The target is Phage-Barnase-EndoU-ColicinE5/D-RelE like nuclease 2 domain-containing protein from Candidatus Hakubella thermalkaliphila, and this sequence may be one domain of it: MRHKQSKLLSVPRKFLVKDPRGKEVILTEAGWVEHILADHGELASYLEYLEQTITDPDRIYKSQWDNASELYLRRSSIATGPFQGYHIVVVVRWCLESLRLIGVVTTGYVTSDDKIGGELRWQRSNQ
The binder is a nanobody, numbered sequentially along the chain shown, and its starting sequence is: QVQLVESGGGLVQAGGSLRLSCAASRRISDNFMMAWFRQAPGKEREFVAKISWGTGYATYGDSVKGRFTISRDNAEYLVYLQMDSLKPEDTAVYYCAAYDILMPRPVDERFYYWGQGTQVTVSS

Co-folded model of the target and the binder:
């Protein structure tokens, strides 16, 4: 019996990757253009850093504003440019679609402050 | 809870300049966007400019590009709007606004916090 494909998996995307817990996270083309770049056009060349924040974060926190969202933090990950040494935060909203749990990137930003409020959900073990 | 208070409005002749300020009631976190909107009598509220608090990256409405500059002072929790080459069409109440990008809202409902506004009048 063939299962219906998730609508999220059929739209254009910048990436579909797994986080350290094995959970799938997608950044759609619409999410990149309409949400991330709309607020943060300065991040246009930073797509690889956003992807790395999902695949190789330092910490993952529960959102204080939305029970279905988590915040991925990767510290000091930007190697060059005006944001050298800044931390990256990527926000993911968890959706159940066609019996498939998929995280959708809803926004992201860079910050010099690595203190993120909320319940810690995951942490890199070598720290 | 953030409270925003605008200042610096007034009467100015066409071609002149004016700087608006917006003071926030407390520390603004890097995940905030700060903005200016304006509303002329009988017209809908119009986007003027916005700035990322964390990076200082700014974008502008088409009608003010090249004439207006948004900026911020992180240490004093201030946002500025420098308005140059003013025209009578710039006459409006100017509002400071802010939203936290971590709060999940539709794009058209983003601005949660609004000041009470400051009047700018540009005479011909």

Every structure and outcome described here is computed from models of the interface; none has been measured in an experiment.

The modelled site on the target combines a helical patch (H35, A38, D39), the loop beside it (H40, G41, E42), a second loop bearing W65 and D66, and strands that present L71, T107, Y109 and T111. It therefore offers acidic groups, exposed aromatic rings and a few greasy side chains. In the starting design, binder K50 in CDR2 forms a salt bridge with target D39 and a hydrogen bond to the backbone of A38. Nearby, binder T55 hydrogen-bonds to E42 and Y57 lies against G41 and E42. From CDR1, R27 pairs with D113, D30 hydrogen-bonds to T111, N31 rests on Y109 and M33 on D39. CDR3 supplies Y99, which hydrogen-bonds to D39, and a run of side chains, I101, L102, M103 and P104, that covers T107, Y109, L71, W65 and D66. This starting design is the first current lead.

The first variant is S52A+M103R, with one change in CDR2 and one in CDR3. It outperforms the starting design in silico, so both changes are carried forward. Binder S52 sits at the edge of the interface, only lightly touching target H40 and E42, and A52 is much the same, with D39 now also within reach. At 103, methionine lies against target W65, and so does the arginine that replaces it. An arginine side chain is long enough to cover an aromatic ring while keeping its charge, which may help here, but the contacts barely change and don't show which replacement matters.

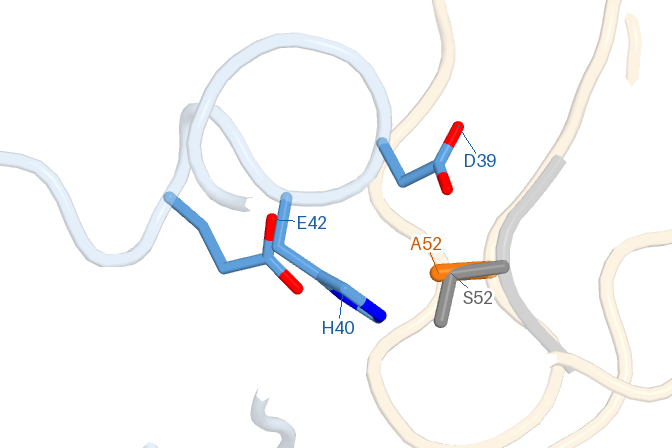
S52A in close-up, with the old side chain in gray, the new one in orange and target residues D39, H40 and E42 in blue. Only one of the repeated predictions is pictured each time, with dashes for its possible hydrogen bonds; the description keeps to bonds found in a majority of the models.

The next variant, G54K+L102V, changes the tip of CDR2 and the middle of CDR3. In silico it outperforms the current lead and takes its place. Binder G54 has no side chain and only grazes target Y86. K54 lies along Y86, V110 and T111 and hydrogen-bonds to S112, so a bare spot becomes a real contact. At 102, the smaller valine still covers target L71 and also meets Y109. One feature looks unfavorable: binder D30 now sits close to target D113, and both are negative. The new lysine contacts are the likeliest source of the gain, though the two changes are not tested apart.

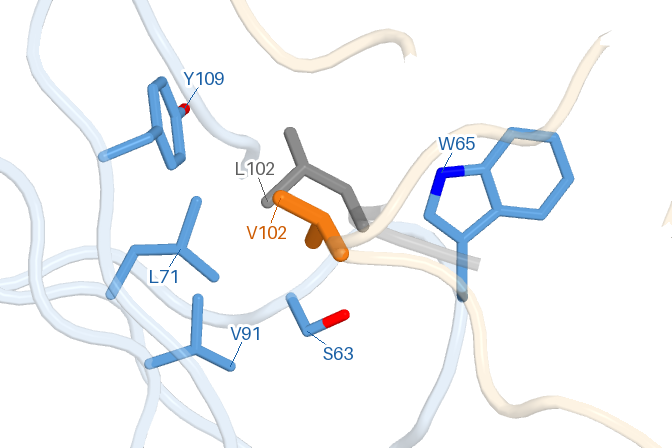
L102V in close-up, with target residues S63, W65, L71, V91 and Y109.

M33E+R103W alters CDR1 and CDR3 together. This variant underperforms the current lead by a wide margin in silico, and the lead stands. Before the change, binder M33 rests on target D39 and R103 on W65. Afterward the model offers no placement it can trust, so no new contacts can be read. Glutamate puts a negative charge where the target already has one, at D39, which is a plausible reason for trouble. The tryptophan at 103 may contribute too, and the pair cannot be separated.

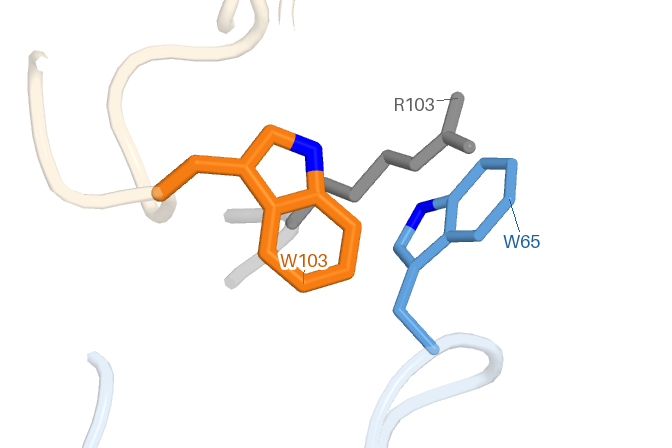
R103W beside target residue W65, with the variant laid onto the earlier design's pose.

In Y57R+P104K, two uncharged side chains at the edges of the interface become basic. The variant falls far short of the current lead in silico, and neither change is kept. Binder Y57 lies over target H40, G41 and E42, while P104 sits against D66. Positive charges near E42 and D66 might be expected to help, yet the binder loses its reliable predicted placement. Perhaps the added charge does not make up for the lost tyrosine ring and compact proline, but the joint result cannot say which loss counts for more.

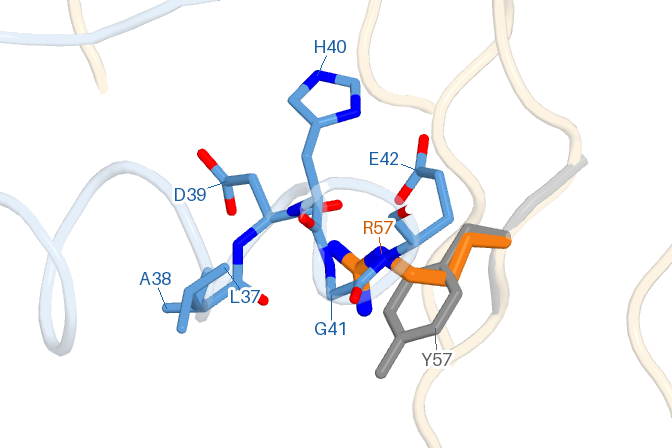
Y57R near target residues L37, A38, D39, H40, G41 and E42, with the variant laid onto the earlier design's pose.

K54G+Y57F trims CDR2 at two points. It underperforms the current lead in silico, clearly but not drastically, and the lead is unchanged. G54 keeps only a light touch on target Y86 and V110, giving up the lysine's hold on T111 and its hydrogen bond to S112. F57 still covers G41 and E42 but no longer H40. There are compensations: binder T55 reaches V110, I101 reaches H40, R105 forms a salt bridge with D39, and D30 is no longer crowded by D113. They do not offset the deficit, which probably owes something to glycine having no side chain to replace the lysine's contacts.

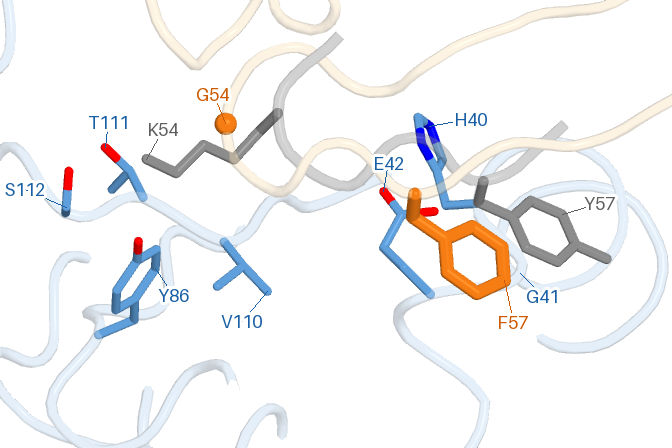
Y57F and K54G in close-up, with target residues H40, G41, E42, Y86, V110, T111 and S112.

D30Y+K50H replaces two charged binder residues, one in CDR1 and one in CDR2. In silico the variant underperforms the current lead badly, so D30 and K50 stay. D30 hydrogen-bonds to target T111 and to the backbone of S112, despite its uneasy closeness to D113. K50 holds D39 through a salt bridge and A38 through a backbone hydrogen bond. With both replaced, the binder has no dependable modelled position. Histidine is shorter than lysine and usually carries little charge, so it is a poor stand-in opposite an aspartate, although D30Y may share the blame.

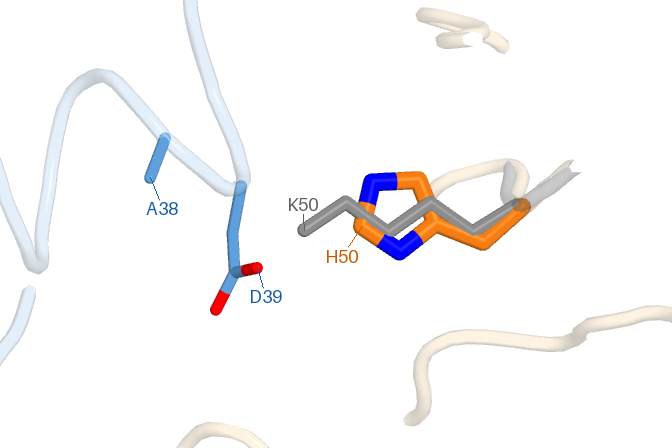
K50H near target residues A38 and D39, with the variant laid onto the earlier design's pose.

Y57F+I101T pairs a subtle change in CDR2 with one in CDR3. The result underperforms the current lead in silico by a plain margin, and nothing is carried forward. As before, F57 keeps target G41 and E42 but loses H40. Binder I101 sits against T107 and Y109; T101 makes only glancing contact with D39, H40 and T107, and Y109 is left uncovered. Threonine is smaller and more polar than isoleucine, which fits the weaker packing, but the two changes share the outcome.

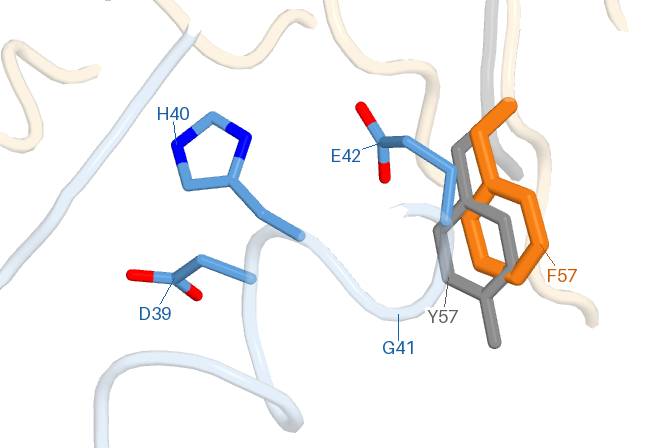
Y57F in close-up, with target residues D39, H40, G41 and E42.

P106Y is a single change in CDR3. It outperforms the current lead in silico and becomes the new one. Binder P106 has no lasting contact with the target. Y106 hydrogen-bonds to H35 and lies against T107, and neighboring Y99 now packs against D39 as well as hydrogen-bonding to it. Tyrosine brings both a ring and a hydroxyl group to a place where proline offers little, and since nothing else is altered, the predicted gain belongs to this change.

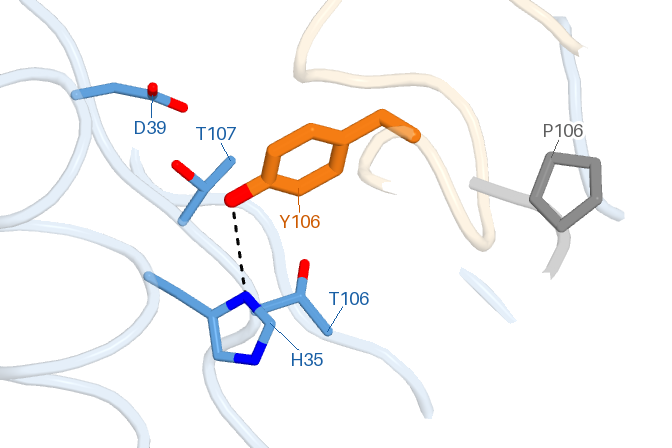
P106Y near target residues H35, D39, T106 and T107, with the old binder laid onto the new pose.

K54V+V102W exchanges a long charged side chain for a short greasy one and a small side chain for a very large one. The variant underperforms the current lead heavily in silico and is set aside. Binder K54 spans target Y86, V110 and T111 and hydrogen-bonds to S112; valine's side chain cannot make that bond. V102 nestles among W65, L71 and Y109, where tryptophan may simply be too bulky. The modelled pose is no longer reliable, and the two effects remain entangled.

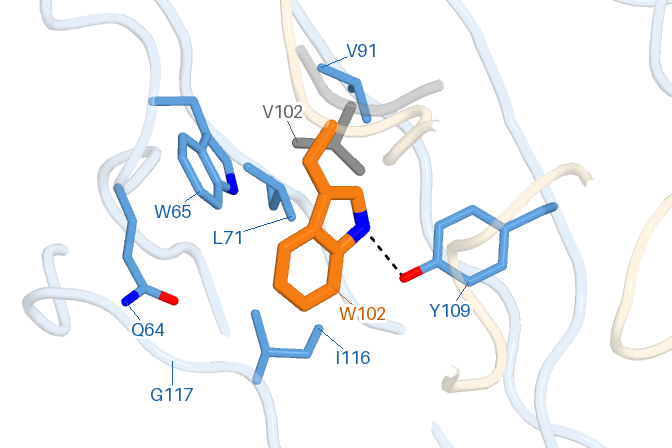
V102W in close-up, with target residues Q64, W65, L71, V91, Y109, I116 and G117.

V107I adds a little bulk to CDR3 and changes nothing else. Small as it looks, it leaves the variant far behind the current lead in silico, so V107 remains. That valine only brushes target H35, and I107 has no steady contact at all. Binder R105 gains a salt bridge with D39, while Y106 loses its hydrogen bond to H35. The extra bulk may disturb the neighboring tyrosine, but these contacts do not fully explain so large a drop.

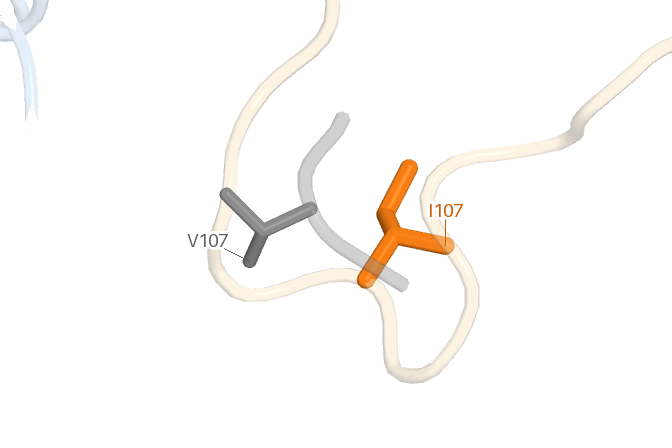
V107I in close-up, with the old binder laid onto the new pose and no target residue close enough to be drawn.

K50Y+P104L returns to two positions already varied. It too underperforms the current lead by a large margin in silico, and both original residues stay. Binder K50 bridges to target D39 and hydrogen-bonds to the backbone of A38, while P104 covers W65 and D66. The variant has no well-defined predicted pose. Tyrosine cannot supply lysine's positive charge opposite D39, a likely handicap, though leucine at 104 may also do harm.

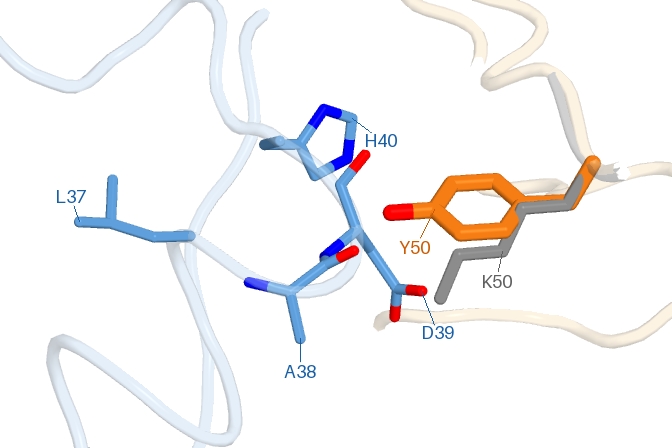
K50Y near target residues L37, A38, D39 and H40, with the variant laid onto the earlier design's pose.

N31G+K54G strips side chains from CDR1 and CDR2. In silico the variant lands far below the current lead, which is retained. Binder N31 packs against target Y109, and G31 only skims it. G54 keeps a faint touch on Y86 and gives up V110, T111 and the hydrogen bond to S112. D30 is again freed from its like-charged neighbor D113, without rescuing the design. Two glycines leave two stretches of the target poorly covered, which is probably the heart of the problem.

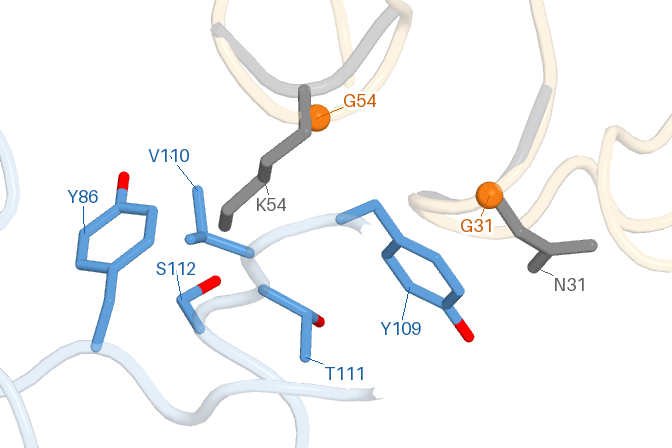
K54G and N31G in close-up, with target residues Y86, Y109, V110, T111 and S112.

D100G tests one CDR3 residue alone. It underperforms the current lead severely in silico, and D100 is kept. The aspartate hydrogen-bonds to target W65. Glycine has no side chain with which to do so, and the model cannot place the variant with confidence. Losing that bond is a reasonable explanation, and here no second change clouds the comparison.

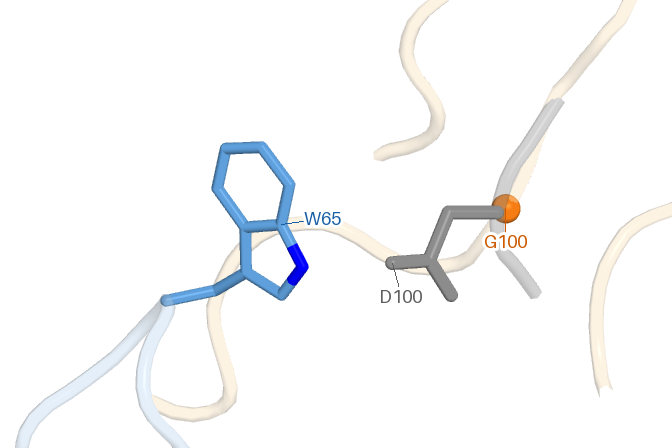
D100G beside target residue W65, with the variant laid onto the earlier design's pose.

R103I, also a single change, swaps a charged side chain for a greasy one. The variant trails the current lead by a wide margin in silico, and R103 holds its place. I103 still lies against target W65, but neighboring binder V102 no longer does. Isoleucine is shorter than arginine and uncharged, which may matter, yet the visible contacts change too little to account for the size of the loss.

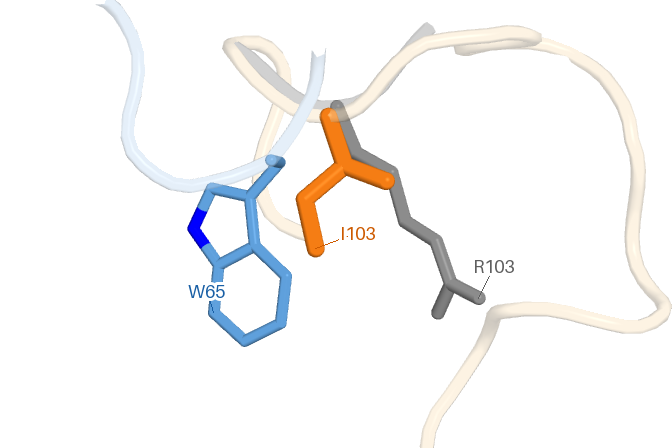
R103I in close-up, with target residue W65.

M33N revisits CDR1 by itself. Again the variant greatly underperforms the current lead in silico, leaving M33 in place. The methionine rests on target D39; with asparagine there, no trustworthy pose emerges. Because asparagine is neutral, repulsion from D39 cannot be the whole story at this position. Both glutamate and asparagine are more polar than methionine, so the site may need a greasy side chain.

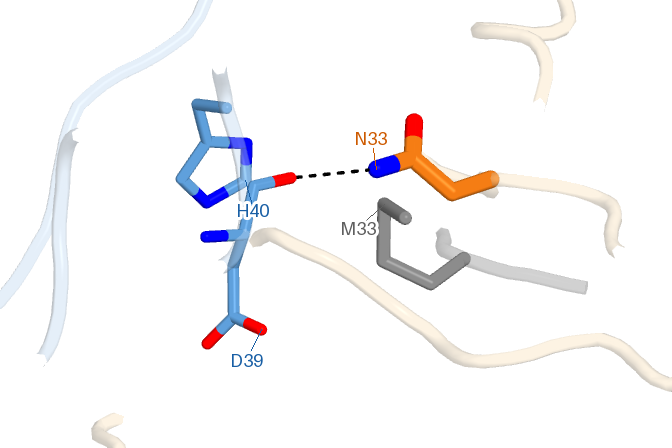
M33N in close-up, with target residues D39 and H40.

Y99K+Y106N removes two CDR3 tyrosines. This variant falls well short of the current lead in silico, and neither change is adopted. K99 forms a salt bridge with target D39, replacing the hydrogen bond and packing that Y99 provides. N106 has no steady contact, whereas Y106 hydrogen-bonds to H35 and covers T107. Asparagine is smaller and has no ring, so it probably cannot fill the same space. The new salt bridge does not make up the difference.

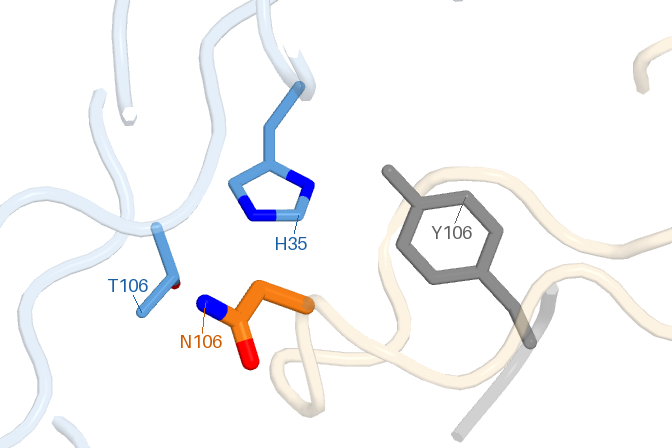
Y106N near target residues H35 and T106, with the old binder laid onto the new pose.

The best design overall is therefore the lead that carries S52A, M103R, G54K, L102V and P106Y. It outperforms the starting design by a large margin in silico, and its modelled interface is confident. Its sequence is: QVQLVESGGGLVQAGGSLRLSCAASRRISDNFMMAWFRQAPGKEREFVAKIAWKTGYATYGDSVKGRFTISRDNAEYLVYLQMDSLKPEDTAVYYCAAYDIVRPRYVDERFYYWGQGTQVTVSS

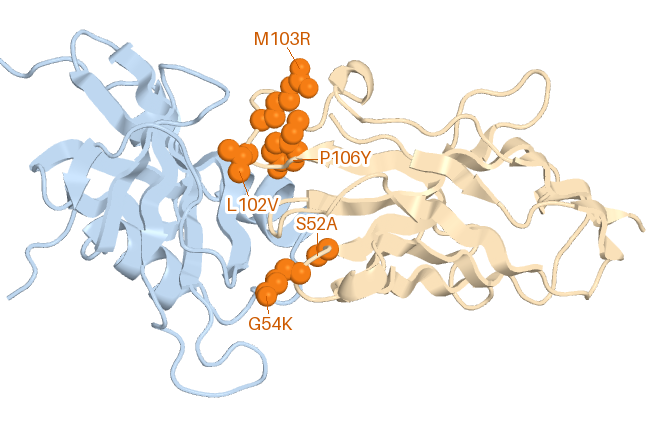
The whole final complex, with the target in pale blue, the binder in pale orange and the side chains that differ from the start as orange spheres.

For this target, the predictions favor a binder that meets the acidic helix end with a long basic side chain. K50 does this at D39, and neither histidine nor tyrosine is tolerated in its place, though each was tried alongside another change. K54 should also be long and able to hydrogen-bond, reaching Y86, V110, T111 and S112; every variant that shortens it does worse, always in company. M33 appears to need a greasy side chain, since asparagine alone is enough to spoil the prediction.

In CDR3, the predictions favor tyrosine at 106, for H35 and T107, and aspartate at 100, for its hydrogen bond to W65. Arginine suits 103 better than isoleucine, even though both cover W65. A small greasy residue works at 102, where tryptophan may be too large, and V107 is best left alone. Less certain, because the changes came in pairs, is the advice to keep D30, N31, Y57, Y99, I101 and P104. What to avoid is glycine where a side chain is doing work, polar groups at 33, and the assumption that a new salt bridge will pay for lost packing.